The target is an NmrA family NAD(P)-binding protein from bacteria.

Target sequence: MEWSGFSFTHLRPECFMQNLLNYDGVPAVKNGVIRQYTGDAPFSWVDGDDVAQAAALALLHPERHGGQTYRMGYDVKSYGEIAAMMTEELGQPFRYEAQDPQIFLDEMRATGAEMAYMSCVYDNFRRMAARDIPGVEEVFDNFPQIAGREPMRLRAFIRKHRDKLAY

Starting binder sequence: MTLEVRSVLDLGDITDTREIERRIVERLEEMIDVIRQAVDFGTLIIDLKFPDGSVASVLVIPRGLDLLN

Folding the sequences together gives this model.
Amino acid sequence: MEWSGFSFTHLRPECFMQNLLNYDGVPAVKNGVIRQYTGDAPFSWVDGDDVAQAAALALLHPERHGGQTYRMGYDVKSYGEIAAMMTEELGQPFRYEAQDPQIFLDEMRATGAEMAYMSCVYDNFRRMAARDIPGVEEVFDNFPQIAGREPMRLRAFIRKHRDKLAY
Amino acid sequence: MTLEVRSVLDLGDITDTREIERRIVERLEEMIDVIRQAVDFGTLIIDLKFPDGSVASVLVIPRGLDLLN
């Protein structure tokens, strides 16, 4: 009932929808083409702004959220499905060009990147493309109880950010 | 997980609850946008210190597959 002075809430976001806009300042979609390494595997997506809202409310209401762990993923799609959705919403062609994860690893090696970490990322891509990562396709129902509203969905996110996606 | 980013938010004398929430959300949006783009960031810890000395904390642990897109 009363909060006793310490509270700790865990948020576990799935894939950030903002990764469709850019990664490390680089556009994620180039001339209508998504180049990614996860084959046709769908996985769960969350708007980073929704994660920020949940974090703020957990900090401000520690009596409600303390001790909780919230996994945050609210829309499940593959990159192929997302490219089709972008085509529908923006009225111009988008496509997904699935890349062999080995291409990622070879490119990182050629740049002189730290290869222990890059090999872990490569393994994650390979396992995603093989549908070998448990739980990546899960949708959760916790967000309305945290925030008092529905979470962002991919179609609405694409529509909201059309100026950054149009080419 | 080898990297943690920690931030402490201190409300000071702010008494308007809507302004408090707005400032916290804006700060968190910025921090989350930074961690989602950073190859080396795996975890964000945010502490909120209340005027009475109480502390609420949030740990944000993104799934690793969003690191390199």

Every structure and binding effect described here is computed, not measured.

## Mutant 1: position 28

Would changing the binder's leucine 28 to glutamine make it bind more weakly than the starting design, or more strongly?

Result: More weakly, the prediction says. Leu28, on the binder's helix, rests against target Ala52, Ala55 and Ala56, while glutamine finds no lasting contact. A polar amide is probably a poor match for this patch of methyl groups. The starting design remains the running best.

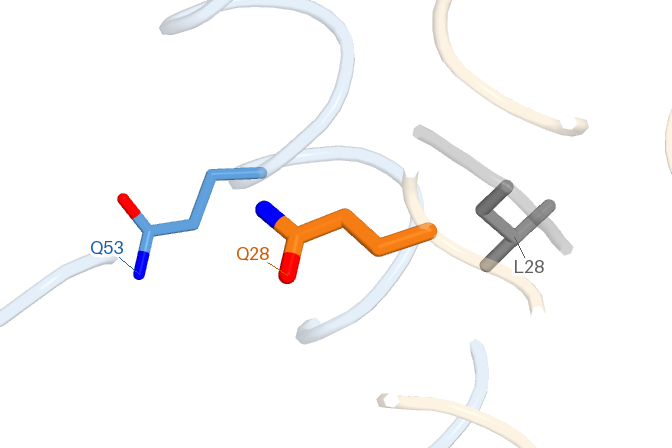
Leucine 28 to glutamine near target Gln53, with the old binder overlaid on the new pose: old side chain gray, new one orange, target residues blue. Here and below, any dashes link polar atoms that lie close in one sampled model; a bond that most other predictions lack is treated as absent in the text.

## Mutant 2: positions 36, 50, 56 and 62

Do arginine 36 to lysine, phenylalanine 50 to tyrosine, alanine 56 to threonine and proline 62 to alanine improve the binder's fit?

Result: No, predicted binding worsens. On the binder's helix, Arg36 hydrogen-bonds to target Gln18, Asn19 and Asn22 and leans on target Phe16. Lysine keeps only the asparagines. The new loop alanine also loosens contact with target Phe16, although the strand threonine gains a hydrogen bond to target Leu59's backbone. No single mutation can be blamed.

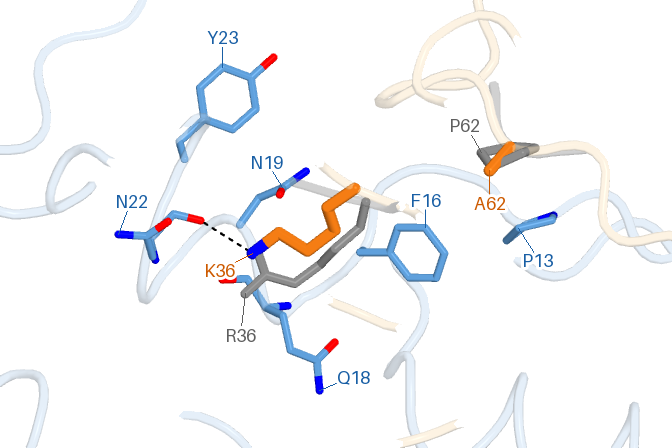
Arginine 36 to lysine and proline 62 to alanine, with target Pro13, Phe16, Gln18, Asn19 and Asn22.

## Mutant 3: position 57

Good or bad for binding: serine 57 to leucine?

Result: Bad, by a large predicted margin. Ser57 lies in the binder's third strand, pairing backbone to backbone with target Ser7 and Thr9 and touching target Phe8. Leucine keeps all this and reaches target Phe6 too. Binder Gln37 loses a hydrogen bond elsewhere, but the contacts don't explain so large a drop.

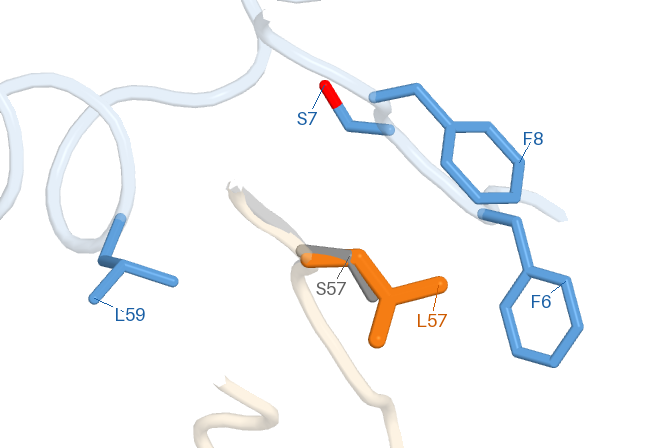
Serine 57 to leucine, with target Phe6, Ser7, Phe8 and Leu59.

## Mutant 4: positions 24, 32, 62 and 67

Do isoleucine 24 to phenylalanine, isoleucine 32 to leucine, proline 62 to leucine and leucine 67 to isoleucine strengthen the binder's hold?

Result: No, modelled binding gets much weaker. On the binder's helix, Phe24 trades target Leu60 for Ala55 and Leu59, while binder Leu32 keeps target Phe16 but loses Val51 and Ala52. Contacts at the two loop positions are unchanged. The new shapes may seat the helix less well, despite being hydrophobic.

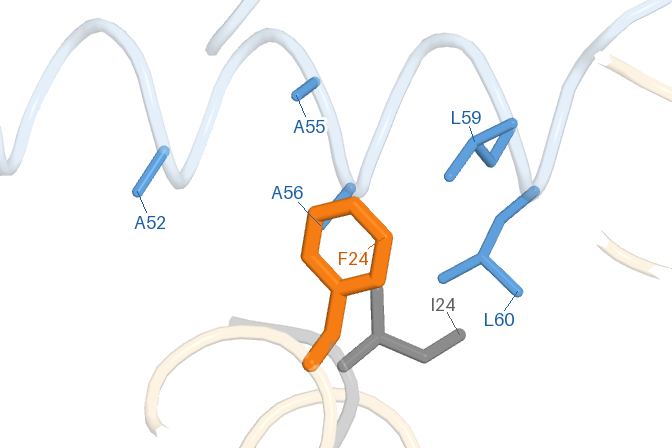
Isoleucine 24 to phenylalanine, with target Ala55, Ala56, Leu59 and Leu60.

## Mutant 5: position 59

Is it true that changing the binder's leucine 59 to threonine would leave binding unaffected?

Result: Yes, essentially unaffected in the prediction. Threonine gives up leucine's packing against target Phe8 and His10 but preserves the backbone hydrogen bonds to target Thr9 and Leu11. It generally suits strands, which may offset the lost contact.

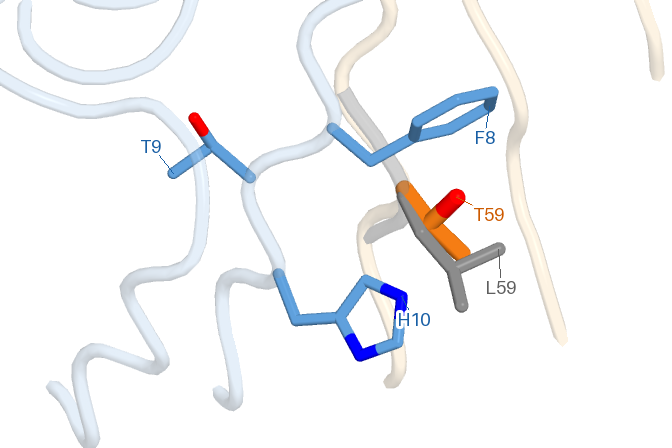
Leucine 59 to threonine, with target Phe8, Thr9 and His10.

## Mutant 6: positions 28, 32, 48 and 67

Would a mutant with leucine 28 to glycine, isoleucine 32 to valine, leucine 48 to asparagine and leucine 67 to isoleucine bind more weakly than the running best, or more strongly?

Result: Far more weakly, as modelled. Both shortened helix residues let go of the target's hydrophobic surface at Phe16, Val51, Ala52, Ala55 and Ala56. Binder Asn48 also puts a polar group against target Leu59. Lost hydrophobic packing is a likely cause, though these mutations can't be separated.

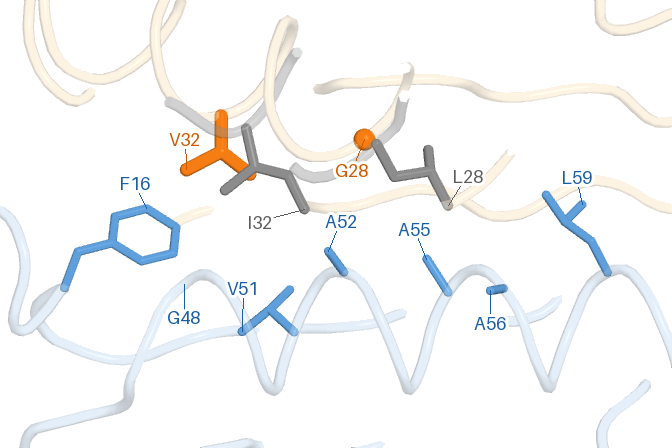
Isoleucine 32 to valine and leucine 28 to glycine, with target Phe16, Val51, Ala52, Ala55 and Ala56.

## Mutant 7: position 59

Does changing the binder's leucine 59 to tyrosine improve complementarity with the target?

Result: Yes, predicted binding improves. Tyrosine has the same partners as leucine: target Phe8 and His10 for its side chain, target Thr9 and Leu11 for its backbone. No new contact explains the gain, but a flat ring may fit those aromatic neighbours better. This mutant becomes the running best.

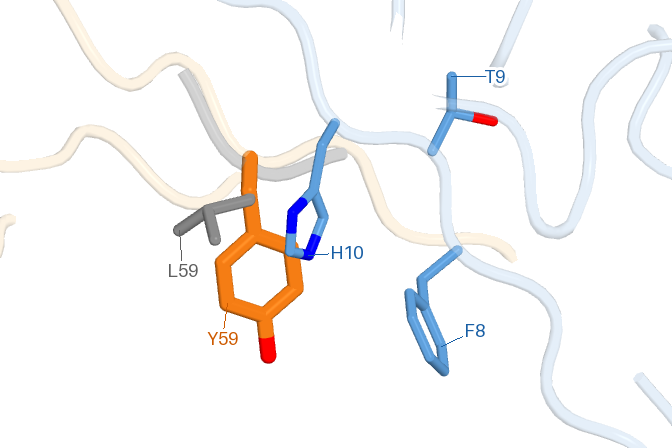
Leucine 59 to tyrosine, with target Phe8, Thr9 and His10.

## Mutant 8: positions 39, 41, 46 and 54

Good or bad for binding: valine 39 to proline, phenylalanine 41 to glycine, isoleucine 46 to valine and serine 54 to arginine?

Result: Good, according to the prediction. In the binder's third strand, Arg54 keeps serine's contacts with target Trp3 and Gly5 and adds hydrogen bonds to the backbone of target Met1 and Trp3. Binder Val46 still meets target Leu59. In the binder's loop, Pro39 loses a backbone hydrogen bond to target Tyr117, which binder Gly41 grazes and Asp40 now rests against. Credit can't be assigned, and all four mutations join Tyr59 in the running best.

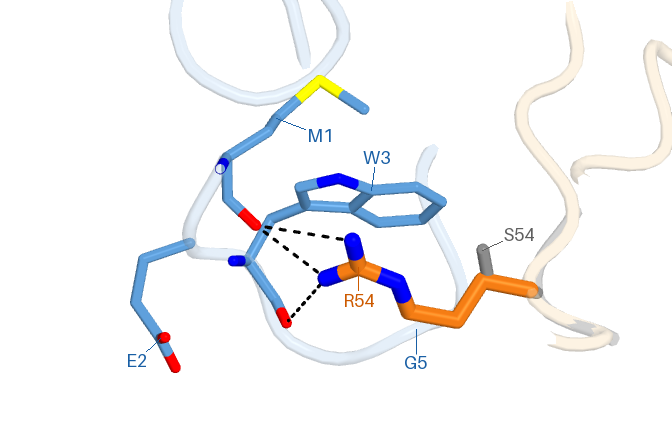
Serine 54 to arginine, with target Met1, Glu2, Trp3 and Gly5.

## Mutant 9: position 64

Does glycine 64 to serine strengthen the binder's hold?

Result: No, computed binding stays roughly where it was. Neither residue makes steady contact from this loop, and the shifts nearby, including binder Leu67 leaving target Asn124 and Ile133, have little net effect. The running best keeps glycine.

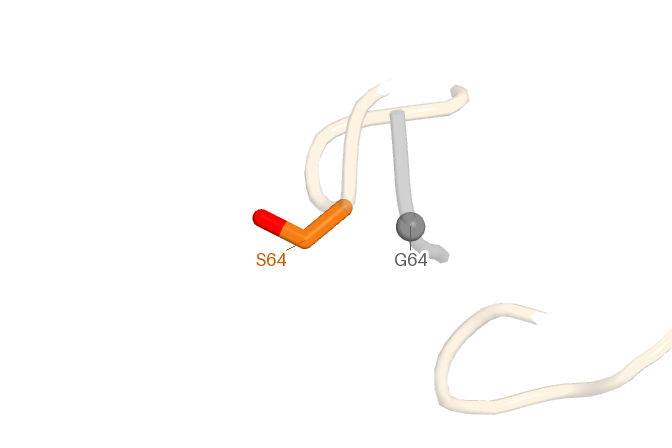
Glycine 64 to serine, with no target residue near enough to draw.

## Mutant 10: positions 1, 54, 60 and 68

Would methionine 1 to valine, arginine 54 to isoleucine, valine 60 to phenylalanine and leucine 68 to phenylalanine leave the binder's grip unaffected?

Result: No, predicted binding drops sharply. Binder Ile54 cannot make arginine's side-chain hydrogen bonds. Further along that strand, Val60 fits against target Leu11 and Pro13, whereas phenylalanine leaves the proline for target Val51 and Ala55, possibly crowding the interface. Binder Phe68 finds new contacts with target Cys15, Phe43 and Met128, but they don't rescue the combination.

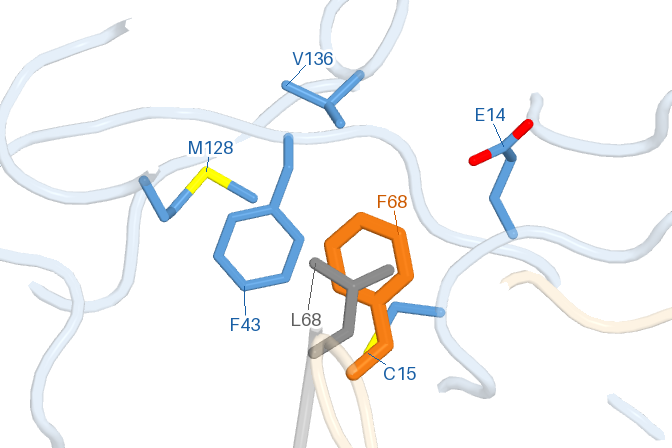
Leucine 68 to phenylalanine, with target Cys15, Phe43 and Met128.

## Mutant 11: positions 28, 58, 59 and 68

Would leucine 28 to tyrosine, valine 58 to arginine, tyrosine 59 to phenylalanine and leucine 68 to threonine make a weaker binder than the running best, or a stronger one?

Result: Much weaker, by prediction. The mutant can't be placed reliably on the target, so its contacts are unknown. In the running best, strand residue Val58 nestles among target Thr9, Leu11, Ala55 and Leu59. A long, charged arginine probably suits that mostly nonpolar site badly, and tyrosine may be too bulky for the target's alanine patch.

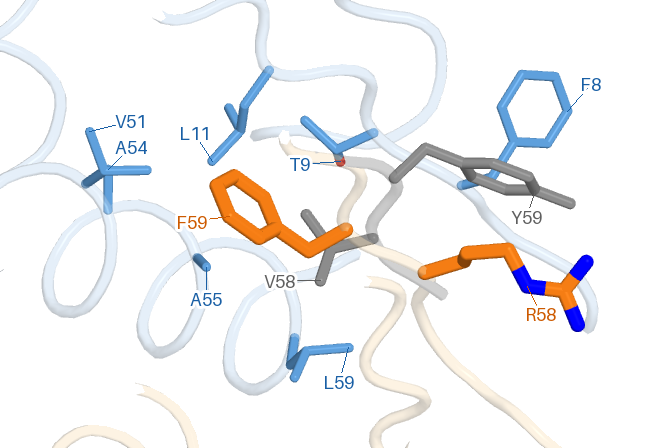
Valine 58 to arginine and tyrosine 59 to phenylalanine, overlaid on the earlier design's pose, with target Phe8, Leu11, Ala55 and Leu59.

## Mutant 12: position 56

Does changing the binder's alanine 56 to leucine improve the fit at the interface?

Result: No, modelled binding worsens. Both residues touch target Leu59 and Pro62 from the third strand, so the extra bulk finds no new partner. Meanwhile binder Phe50 loses target Met1 and Pro62, and binder Arg54 loses its hydrogen bond to target Met1. Leucine may be pushing its neighbours aside.

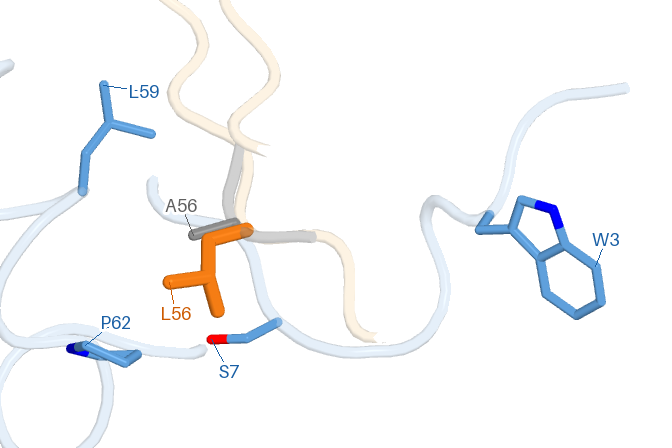
Alanine 56 to leucine, with target Trp3, Ser7, Leu59 and Pro62.

## Mutant 13: position 36

Good or bad for binding: arginine 36 to tryptophan?

Result: Bad, as computed. Tryptophan lies against target Tyr23 and gives up arginine's hydrogen bonds to target Gln18, Asn19 and Asn22, along with its contact with target Phe16. This polar site appears to favor a flexible side chain that donates hydrogen bonds in several directions.

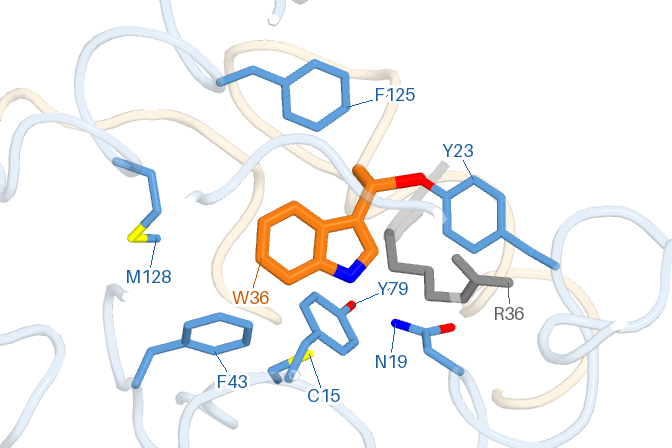
Arginine 36 to tryptophan, with the old binder overlaid on the new pose, near target Asn19, Tyr23 and Phe43.

## Mutant 14: positions 36, 46, 48 and 61

Do arginine 36 to phenylalanine, valine 46 to glutamate, leucine 48 to serine and isoleucine 61 to tyrosine tighten the binder's hold?

Result: No, binding is predicted to get far weaker. Binder Phe36 contacts target Asn19 and Tyr23 but lacks arginine's hydrogen-bond network. In the binder's second strand, Glu46 and Ser48 set polar side chains against the target's greasy Leu59. Both effects plausibly hurt, even though binder Tyr61 gains contacts with target His10 and Arg12.

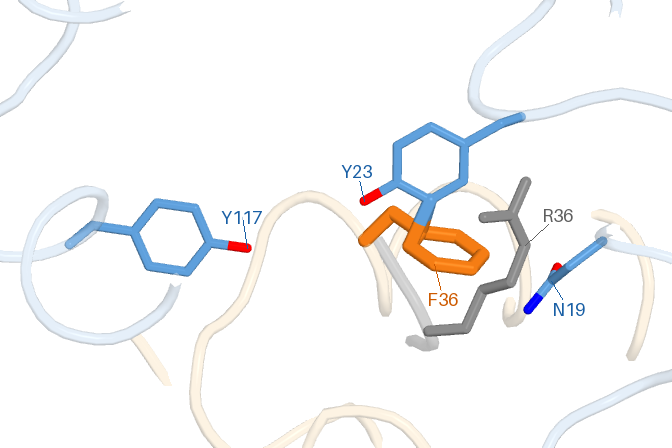
Arginine 36 to phenylalanine, with the old binder overlaid on the new pose, near target Asn19, Tyr23 and Tyr117.

## Mutant 15: position 29

Is it true that glutamate 29 to alanine would leave binding unaffected?

Result: Yes, predicted binding is about the same. On the binder's helix, Glu29 touches target Ala52 and the similarly charged Asp49, while alanine only brushes them. Relief from repulsion may balance the lost packing. The running best keeps glutamate.

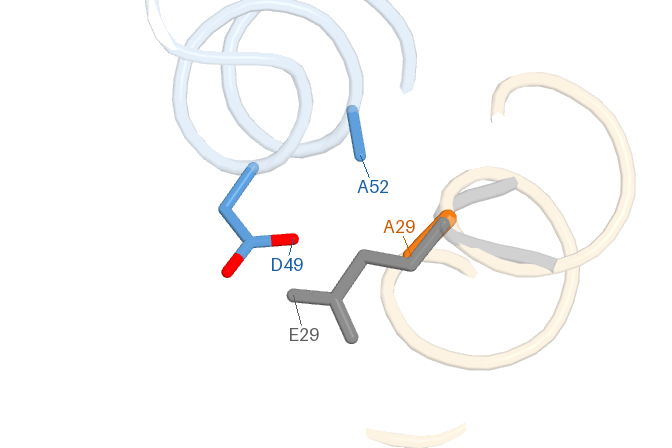
Glutamate 29 to alanine, with target Asp49 and Ala52.

## Mutant 16: positions 54, 57, 61 and 65

Would a mutant with arginine 54 to serine, serine 57 to threonine, isoleucine 61 to arginine and leucine 65 to aspartate bind more weakly than the running best, or more strongly?

Result: Probably neither, as the predictions are roughly equal. Binder Thr57 preserves serine's strand pairing and contact with target Phe8. Binder Arg61 gains a backbone hydrogen bond to target Arg12 but brings like charges together, and binder Asp65 loses target Tyr23. Binder Ser54 gives up the bonds to target Met1 and Trp3, suggesting they are dispensable here. None of these mutations is kept.

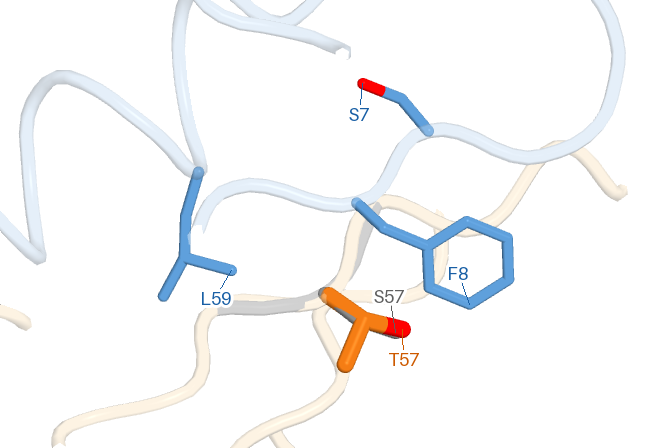
Serine 57 to threonine, with target Ser7, Phe8 and Leu59.

## Mutant 17: position 32

Does isoleucine 32 to proline improve complementarity with the target?

Result: No, expected binding worsens. Proline loses isoleucine's contacts with target Phe16, Val51 and Ala52, and binder Val25, Leu28 and Glu29 shed contacts too. Lacking a backbone amide hydrogen, proline probably distorts the helix they share.

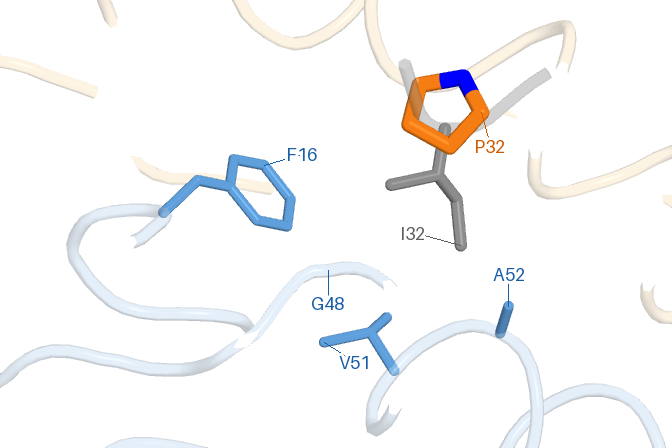
Isoleucine 32 to proline, with target Phe16, Gly48, Val51 and Ala52.

## Mutant 18: positions 37, 41, 60 and 66

Good or bad for binding: glutamine 37 to histidine, glycine 41 to valine, valine 60 to tyrosine and aspartate 66 to phenylalanine?

Result: Bad, with a large predicted loss. Binder Tyr60 leaves target Leu11 and reaches target Phe16 and Val51. In the binder's tail, Phe66 swaps a backbone hydrogen bond to target Asn124 for contact with target Phe43 and Met128. Binder His37 gains a hydrogen bond to target Asn22 as binder Arg36 loses one, and binder Val41 makes no lasting contact. A ring at position 60 is again a suspect, though never tested alone.

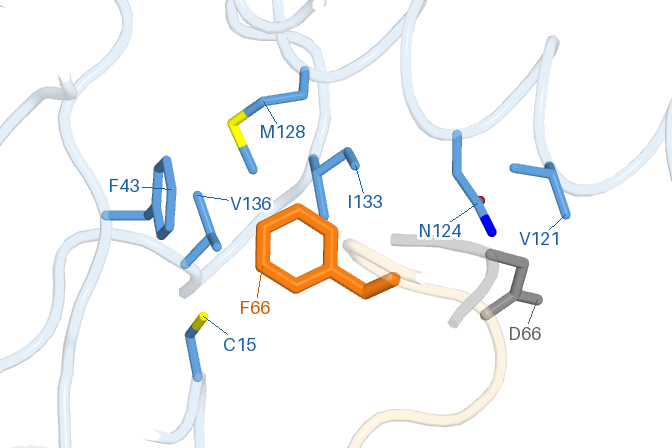
Aspartate 66 to phenylalanine, with target Phe43, Asn124 and Met128.

## What this target wants

The best design overall is mutant 8, predicted to bind better than the start. It carries leucine 59 to tyrosine, valine 39 to proline, phenylalanine 41 to glycine, isoleucine 46 to valine and serine 54 to arginine.

Final binder sequence: MTLEVRSVLDLGDITDTREIERRIVERLEEMIDVIRQAPDGGTLIVDLKFPDGRVASVYVIPRGLDLLN

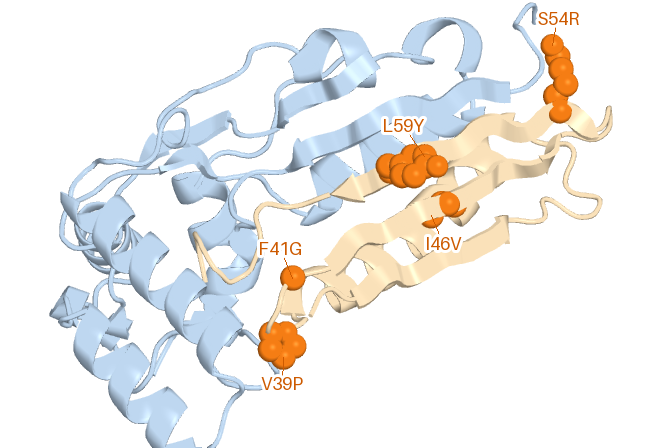
The final complex, with the target pale blue, the binder pale orange and side chains that differ from the start as orange spheres.

The predictions favor a binder that pairs a strand with the target's backbone from Gly5 to Pro13. Along that binder strand, they prefer small residues at 56 and 57, where leucine hurts, and tyrosine at 59, the only mutation that helps on its own. Compact valines look safest at 58 and 60, as do nonpolar residues at 46 and 48 on the second strand, though that evidence comes from combined mutations.

On the binder's helix, the predictions favor Leu28 and Ile32 for the target's hydrophobic patch, and Arg36 for hydrogen bonds to target Gln18, Asn19 and Asn22. Binder positions 29 and 64 tolerate the changes tried. The things to avoid are polar or charged groups on the hydrophobic patch, proline within the helix, a ring in place of Arg36, and extra bulk where a small strand residue already fits.